The site on this toxin from a Lentimicrobiaceae bacterium posed a mixed chemical problem: a binder had to satisfy the backbone of a strand edge and cover nonpolar side chains on neighbouring helices, while accommodating the charges around them.

Target sequence: MFDLIFSKKAVDDLAEIWKYTANKWSIKQAEDYYSIIISSCRKISTNPFLYGTKYNEIIEGLFGCRIKEHVVFYKIENDKILVIRILHGRMDFKNNLG

Starting minibinder, 80 residues: MKLIVDKKYTEVTLIENGVEEVFLLESSYEDNGFTVYVYRNPDAEEESEAIREVVFLRGHAFISQPSGDFPLRLVEYVKR

In silico complex, binder last:
């Protein structure tokens, strides 16, 4: 199993997703969605090459895995998974990652 | 790895492979709307091993590496 580590911006992304979901829908829905995102990140860490799609056109070595309305962007470094960002699927990935 | 934190966030115990390491709250600061808790192991021999920065978010803890660098490691924690 790969160690799962998060960039500071990725932690910020998680907090913003929770706040947005809670304000727009409900606290329960925010907790549920947060839990889905976290469990999916743990699933990625079990087999990161299997669950991810390559996004080399944005950043060399970048992977992305869609989770409902968001894409978890990560890199694989040795025995670690670095989650770089968690962006809404309708965002400009190049502009937000580049 | 597991983290045990007291109710006032003044002490964390990091447990890895059956080894416990105790850190005491030294300071905190705000970063992008988060409170970052800075803990110090008073018994650490090297400064690079003495400090951990921790963000608590929605039942999880994101903890800095021993070198004190980003990124943050996701760990489970228990409140006691």
């Amino acid at each position: 199993m790969f160690d799962l580590i998060f960039s500071k911006k990725a932690v910020d992304d998680l907090a913003e997703i929770w706040k947005y979901t809670a304000n727009k829908w409900s606290i329960k829905q925010a907790e549920d969605y947060y839990s889905i995102i976290i469990s999916s990140c743990r699933k990625i860490s079990t087999n990161p090459f299997l669950y991810g799609t390559k996004y080399n056109e944005i950043i060399e070595g970048l992977f992305g895995c869609r989770i409902k309305e968001h894409v978890v962007f990560y890199k694989i470094e040795n025995d670690k998974i670095l989650v770089i960002r968690i962006l809404h699927g309708r965002m400009d990935f190049k502009n937000n990652l580049g | 790895m597991k983290l045990i934190v007291d109710k006032k966030y003044t002490e964390v115990t990091l447990i890895e492979n059956g080894v416990e390491e105790v850190f005491l709250l030294e300071s905190s600061y705000e970063d992008n709307g988060f409170t970052v808790y800075v803990y110090r192991n008073p018994d650490a021999e090297e400064e690079s091993e003495a400090i951990r920065e921790v963000v608590f978010l929605r039942g999880h803890a994101f903890i800095s590496q021993p070198s004190g660098d980003f990124p943050l490691r996701l760990v489970e924690y228990v409140k006691r």

Every structure and effect reported here came from a computed prediction of the interface, not from measurement. Each variant was compared with the parent sequence, the best design up to that point. All changes were made in the binder, and target residues are marked as such.

## Variant 1: positions 34 and 62

Changing phenylalanine 34 to methionine and phenylalanine 62 to isoleucine gave a poorer predicted binder. Phe34 had rested on target Asp12 and Ala15, and Phe62 on target Phe6, Val11 and Leu14. Either ring may have supplied useful nonpolar cover, but the variant could not be placed reliably, leaving its contacts unknown.

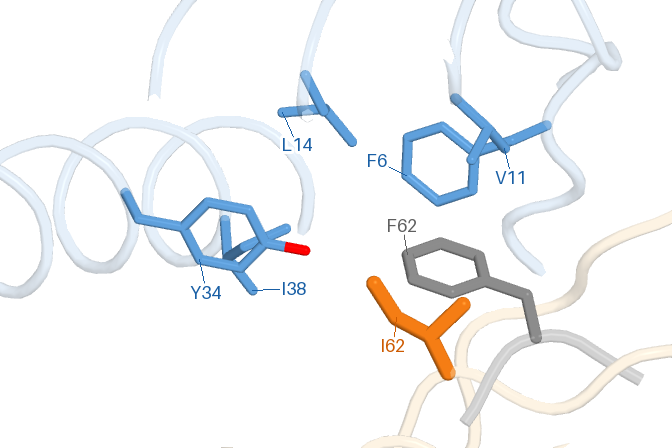
Phenylalanine 62 to isoleucine near target Phe6, Val11 and Leu14, with the old side chain gray, the new one orange and target residues blue. Here and below, any dashes link polar atoms that lie close in one sampled model; only those that persist from model to model count as bonds in the text.

## Variant 2: positions 58 and 74

Arginine 58 to glutamate, with leucine 74 to phenylalanine, left predicted binding about level and was not kept. Glu58 hydrogen-bonded to target Trp18 but replaced a salt bridge to target Glu31 with a like-charge pairing. Phe74 reached beyond target Phe6 to Leu4 and Ile38, while binder Arg73 lost its bridge to target Asp3. Gains and losses may have cancelled.

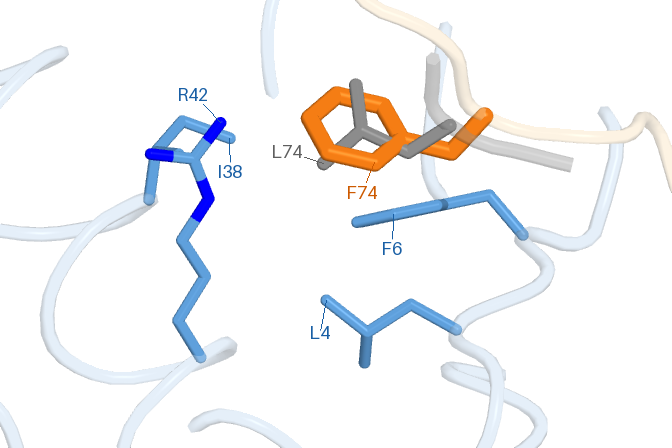
Leucine 74 to phenylalanine beside target Leu4, Phe6 and Ile38.

## Variant 3: positions 62 and 72

Phenylalanine 62 to isoleucine and leucine 72 to glutamine were together predicted to weaken binding. Leu72 had paired its backbone with target Phe6, and no dependable structure showed whether Gln72 did. The change shared with variant 1 cast suspicion on the loss of Phe62.

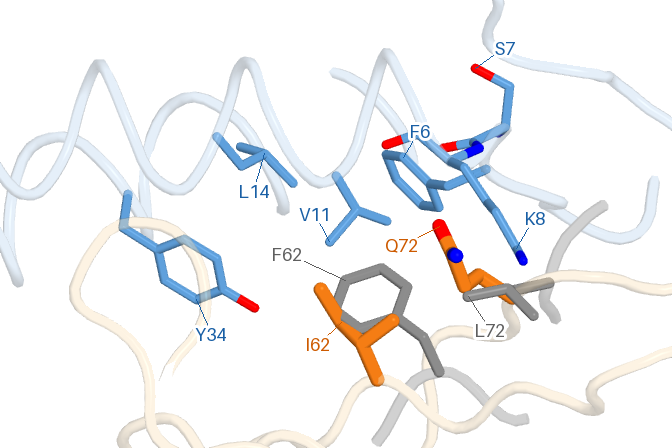
Leucine 72 to glutamine and phenylalanine 62 to isoleucine near target Phe6 and Val11.

## Variant 4: positions 34 and 58

Phenylalanine 34 to histidine plus arginine 58 to lysine made little difference in the prediction, so the parent sequence stayed. His34 traded packing on target Asp12 and Ala15 for a hydrogen bond to that aspartate, perhaps a fair exchange. Lys58 still touched target Tyr34 but gave up Trp18 and the Glu31 salt bridge.

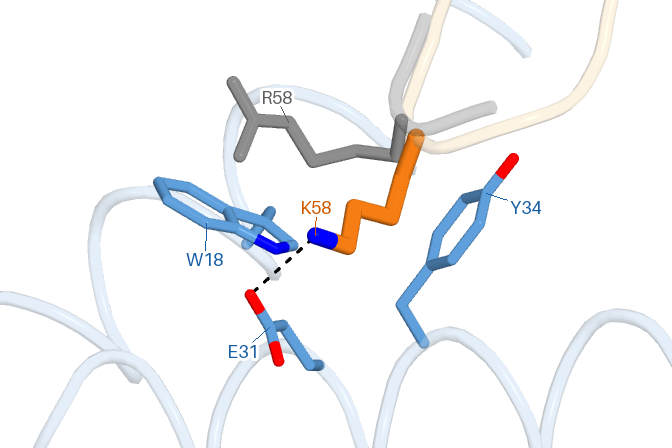
Arginine 58 to lysine beside target Trp18, Glu31 and Tyr34.

## Variant 5: positions 34 and 72

With phenylalanine 34 to leucine and leucine 72 to tyrosine, the design was predicted to bind better and became the parent sequence. Position 34 now met target Val11 instead of Asp12, a better match for a nonpolar side chain. Tyr72 kept the backbone bond to target Phe6 and added packing against Lys8 and Val11. Either change could have been responsible.

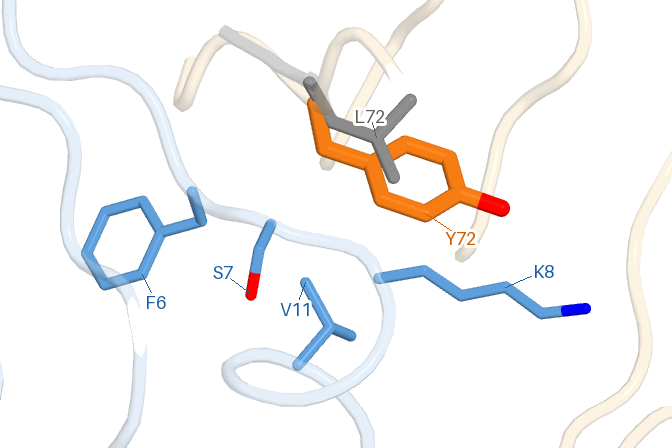
Leucine 72 to tyrosine beside target Phe6, Lys8 and Val11.

## Variant 6: positions 57 and 58

Leucine 57 to phenylalanine and arginine 58 to lysine came out roughly even in the prediction and were not adopted. In this binder loop, Phe57 added a contact with target Trp18, possibly offsetting the salt bridge to target Glu31 that Lys58 did not make.

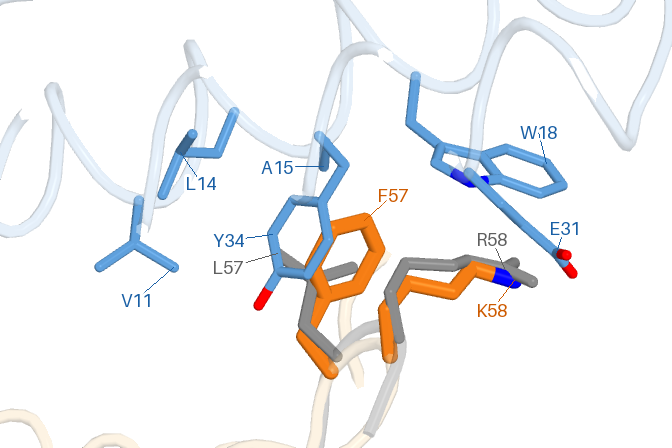
Leucine 57 to phenylalanine and arginine 58 to lysine near target Trp18, Glu31 and Tyr34.

## Variant 7: positions 58 and 73

The variant carrying arginine 58 to isoleucine and arginine 73 to alanine was predicted to bind worse. Ile58 stayed against target Trp18 and Tyr34 without the salt bridge, and Ala73 only grazed target Ile5, where arginine had packed. Since earlier variants had tolerated losing that bridge, position 73 seemed the likelier cause.

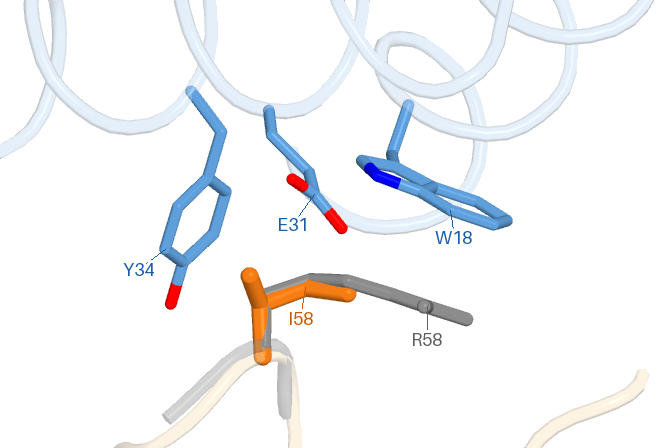
Arginine 58 to isoleucine beside target Trp18, Glu31 and Tyr34.

## Variant 8: positions 58 and 62

Arginine 58 to threonine with phenylalanine 62 to threonine came out far behind in the prediction. No trustworthy complex emerged, but a small, polar threonine was probably a poor substitute for a ring against target Phe6, Val11 and Leu14.

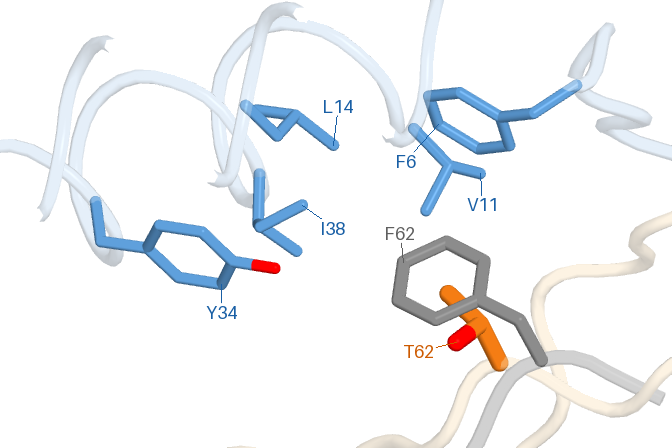
Phenylalanine 62 to threonine near target Phe6, Val11 and Leu14.

## Variant 9: positions 60 and 62

Changing histidine 60 to isoleucine and phenylalanine 62 to valine produced a much poorer predicted binder. His60 had hydrogen-bonded to target Tyr34, which isoleucine's side chain could not do, and valine removed bulk from the same binder strand. Both losses may have mattered, though the new arrangement was too uncertain to interpret.

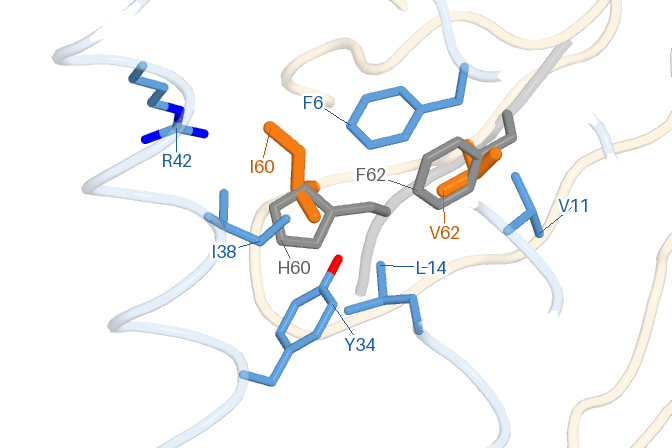
Histidine 60 to isoleucine and phenylalanine 62 to valine near target Phe6, Tyr34 and Ile38.

## Variant 10: positions 70 and 74

Phenylalanine 70 to glycine and leucine 74 to isoleucine were predicted to strengthen binding, and both were carried forward. Loop position 70 had no stable target contact before or after. Ile74 extended the packing from target Phe6 to Leu4 and Ile38, although binder Arg73 left target Ile5. Isoleucine's branched shape, generally favoured in strands, may have helped.

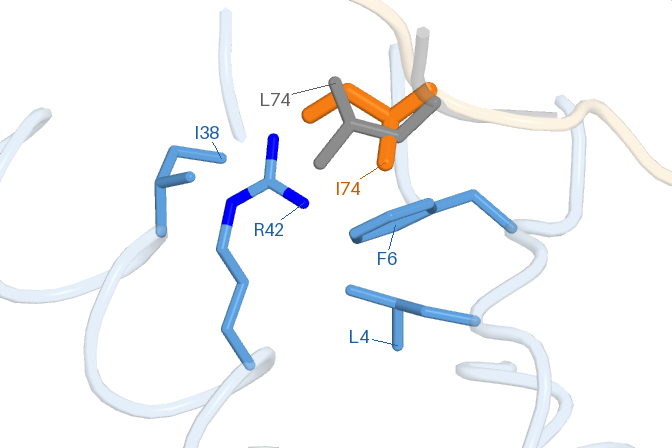
Leucine 74 to isoleucine beside target Leu4, Phe6 and Ile38.

## Variant 11: positions 31 and 62

After aspartate 31 to glutamate and phenylalanine 62 to asparagine, the design was predicted to bind far worse. Its placement was unreliable. Glutamate preserved the charge that had paired with target Lys8, so putting a polar amide against the target's nonpolar patch looked the more damaging change.

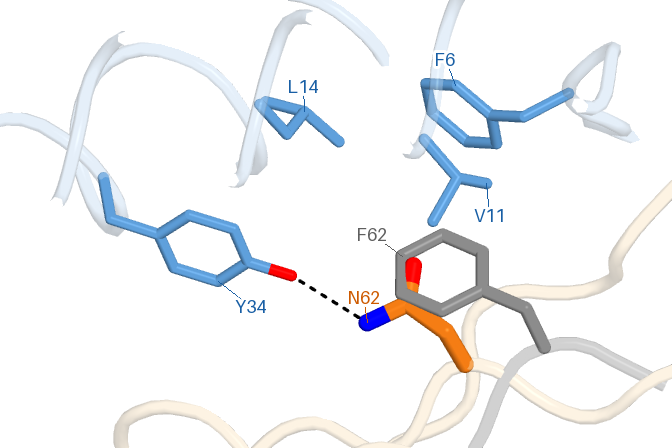
Phenylalanine 62 to asparagine near target Phe6, Val11 and Leu14.

## Variant 12: positions 32 and 74

Asparagine 32 to arginine plus isoleucine 74 to tryptophan was predicted to weaken binding sharply. Arg32 turned a hydrogen bond with target Asp12 into a salt bridge, and Trp74 exchanged target Leu4 for Arg42. These contacts did not explain so large a drop, though tryptophan may have been too bulky.

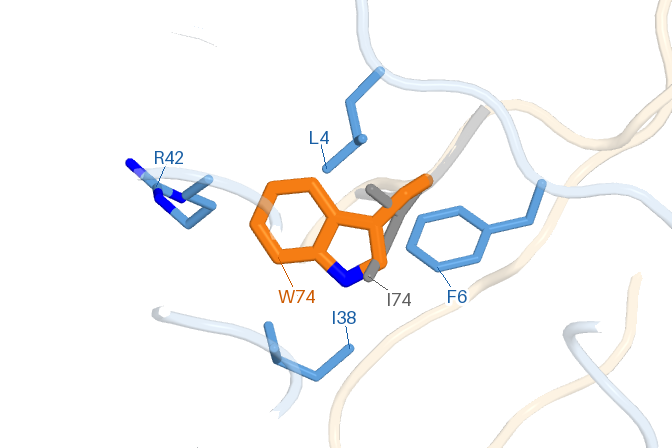
Isoleucine 74 to tryptophan among target Leu4, Phe6, Ile38 and Arg42.

## Variant 13: positions 57 and 71

Leucine 57 to phenylalanine with proline 71 to leucine gave a better predicted binder, the next parent sequence. Phe57 swapped target Leu14 for Trp18. Leu71 added target Ser7 and Leu82 to proline's contact with Ile5, and binder Arg73 returned to target Ile5. Phe57 had brought no net gain in variant 6, hinting that removing proline from the pairing strand helped.

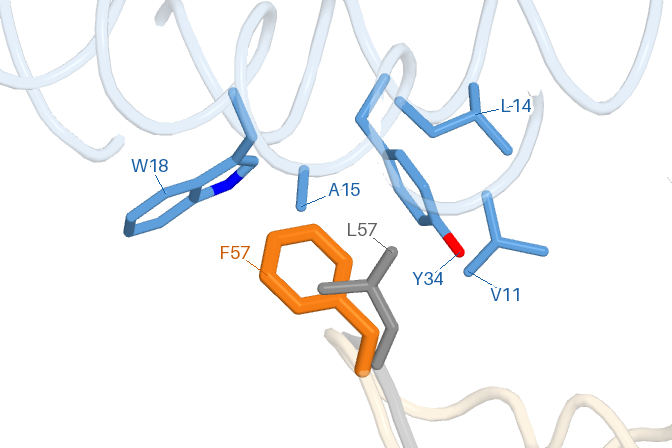
Leucine 57 to phenylalanine among target Leu14, Ala15, Trp18 and Tyr34.

## Variant 14: positions 2, 31, 60 and 63

Lysine 2 to aspartate, aspartate 31 to asparagine, histidine 60 to asparagine and isoleucine 63 to valine came out ahead in the prediction, and all were kept. The binder shifted on the target. Asn31 gave up a salt bridge to target Lys8 but hydrogen-bonded to Asp12, plausibly relieving repulsion between aspartates. Position 60 left target Tyr34 and Ile38 to hydrogen-bond with Ser35, and binder Asn32 moved onto target Ala15, Glu16 and Lys19. Positions 2 and 63 made no lasting target contact.

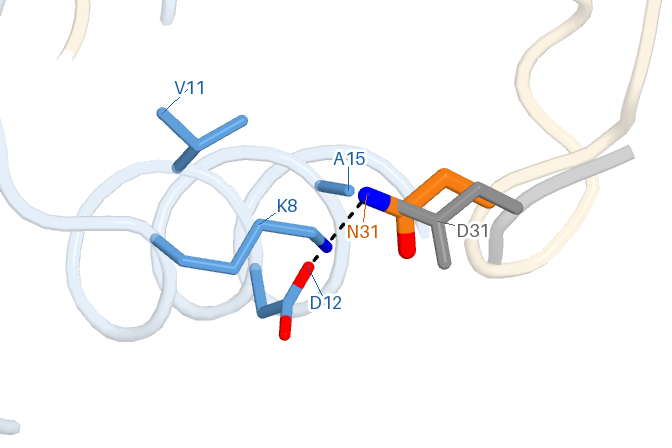
Aspartate 31 to asparagine near target Lys8, Asp12 and Ala15, with the old binder laid onto the new pose.

## Variant 15: positions 31, 32, 34 and 57

Asparagine 31 to tyrosine, asparagine 32 to lysine, leucine 34 to serine and phenylalanine 57 to valine made a far poorer predicted binder. The binder moved, and position 31 lost its hydrogen bond to target Asp12, landing on Lys19, Ala22 and Asn23. The smaller Ser34 and Val57 both lost target Trp18, which may have served as an anchor.

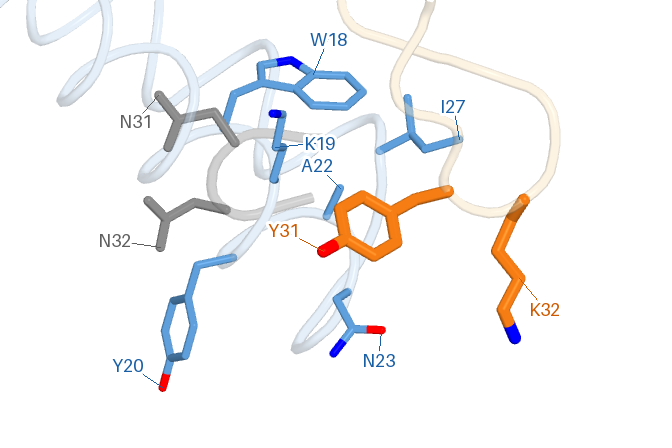
Asparagine 31 to tyrosine and asparagine 32 to lysine near target Lys19, Asn23 and Ile27, with the old binder superimposed on the new pose.

## Variant 16: positions 9, 31, 58 and 74

Tyrosine 9 to lysine, asparagine 31 to aspartate, arginine 58 to lysine and isoleucine 74 to leucine were predicted to weaken binding greatly. In a shifted complex, Asp31 regained target Lys8 but again faced the like charge of Asp12. Lys58 lost a backbone hydrogen bond to target Glu31, Leu74 gained one to target Leu4, and position 9 stayed clear. Renewed repulsion may have contributed.

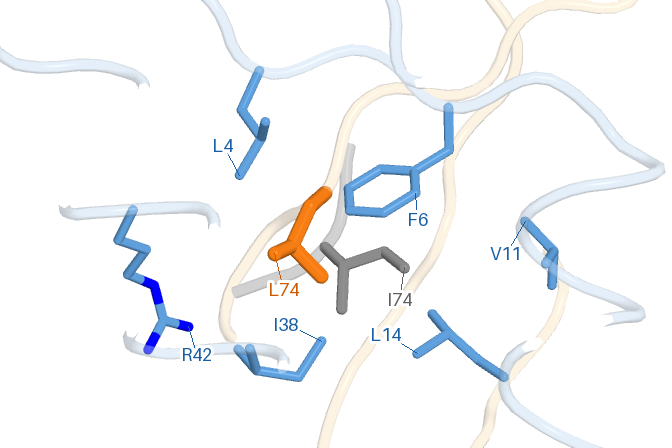
Isoleucine 74 to leucine beside target Leu4, Phe6 and Ile38.

## Variant 17: positions 31 and 32

With asparagine 31 to phenylalanine and asparagine 32 to isoleucine, the design came out behind in the prediction. Phe31 lay against target Lys8 instead of hydrogen-bonding to Asp12, Ile32 moved onto that aspartate, and binder Leu34 lost target Ala15 and Trp18 as the complex shifted. Nonpolar side chains seemed ill suited to this charged stretch.

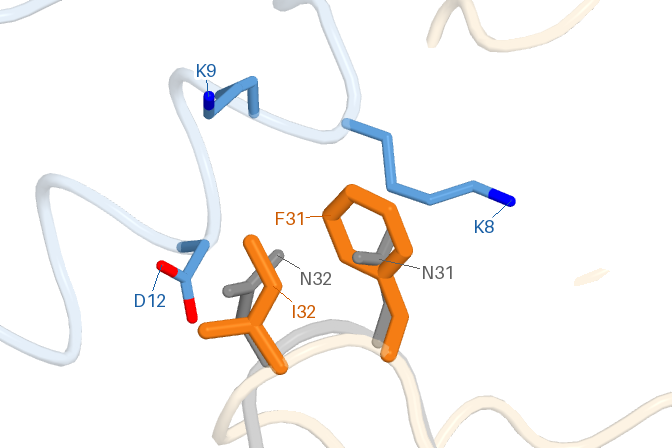
Asparagine 31 to phenylalanine and asparagine 32 to isoleucine near target Lys8 and Asp12, with the old binder overlaid on the new pose.

## Variant 18: positions 57 and 75

Phenylalanine 57 to tyrosine and valine 75 to isoleucine yielded a design predicted to bind much worse. Tyr57 kept target Glu31 but left Trp18 and Tyr34 for Ser35, and binder Arg58, Asn60 and Gly70 lost hydrogen bonds to the target. Position 75 only brushed target Arg42 either way, suggesting that the added hydroxyl was disruptive.

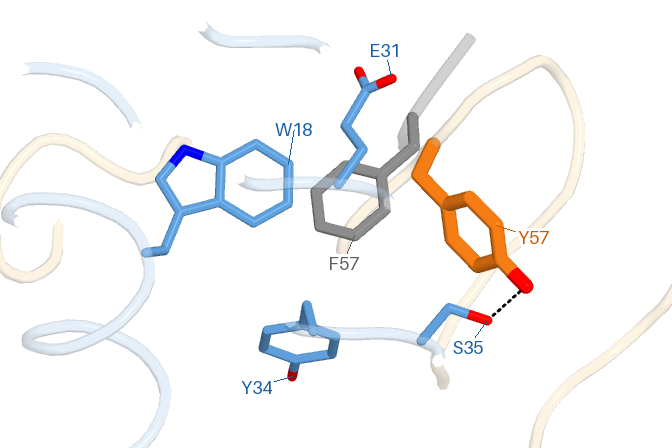
Phenylalanine 57 to tyrosine among target Trp18, Glu31, Tyr34 and Ser35.

## Variant 19: positions 57 and 62

Phenylalanine 57 to tryptophan with phenylalanine 62 to methionine fell far behind in the prediction. Trp57 lost target Trp18, and the hydrogen bonds from binder Arg58 and Asn60 disappeared again. Met62 retained phenylalanine's contacts, by now target Tyr34, Ser35 and Ile38. The larger ring may have displaced the loop, though methionine could also have fitted less well.

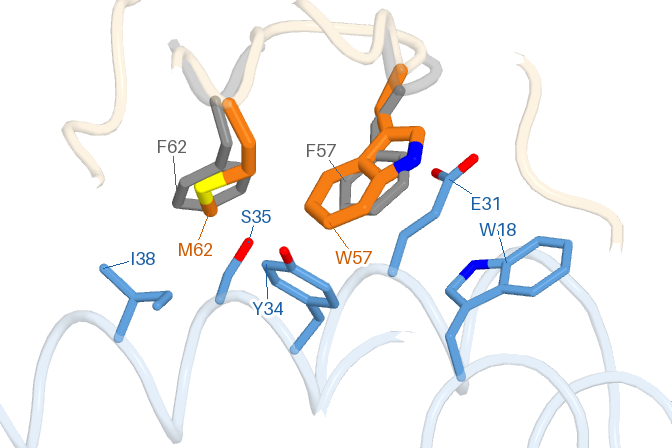
Phenylalanine 57 to tryptophan and phenylalanine 62 to methionine near target Trp18, Tyr34 and Ile38.

## The design and its site

Variant 14 was the best overall, combining its changes with those of variants 5, 10 and 13. It was predicted to bind far better than the start, with a confidently modelled interface.

Its sequence: MDLIVDKKYTEVTLIENGVEEVFLLESSYENNGLTVYVYRNPDAEEESEAIREVVFFRGNAFVSQPSGDGLYRIVEYVKR

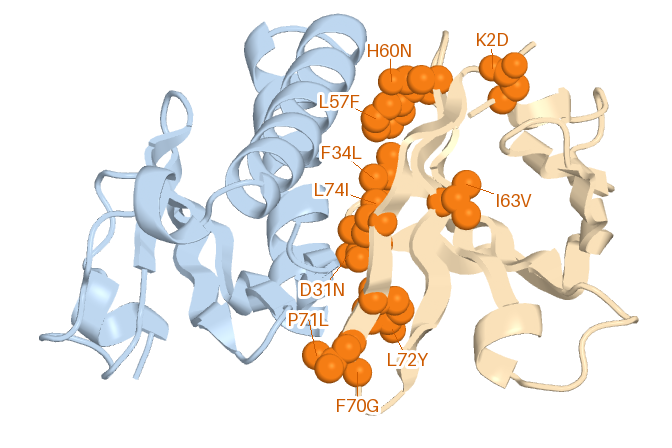
The final complex, with the target pale blue, the binder pale orange and side chains that differ from the start as orange spheres.

The predictions favoured backbone pairing from binder Gly70 and Tyr72 to target Lys8 and Phe6, reinforced by side chains: leucine at 71 on target Ile5 and Ser7, tyrosine at 72 over Lys8 and Val11, arginine at 73 bridging to Asp3, and isoleucine at 74 on Phe6 and Ile38. Against the target's helices, they favoured nonpolar leucine at 34 and phenylalanine at 57 and 62, covering target Ala15, Trp18, Tyr34 and Ile38, bordered by neutral, polar asparagines at 31, 32 and 60. Position 58 was more tolerant, at least before the binder shifted.

Because changes always came in groups, these preferences remained inferences. The predictions argued against replacing binder Phe62, against tyrosine, tryptophan or valine at 57, against tryptophan at 74, and against acidic or bulky aromatic side chains at 31, beside target Asp12.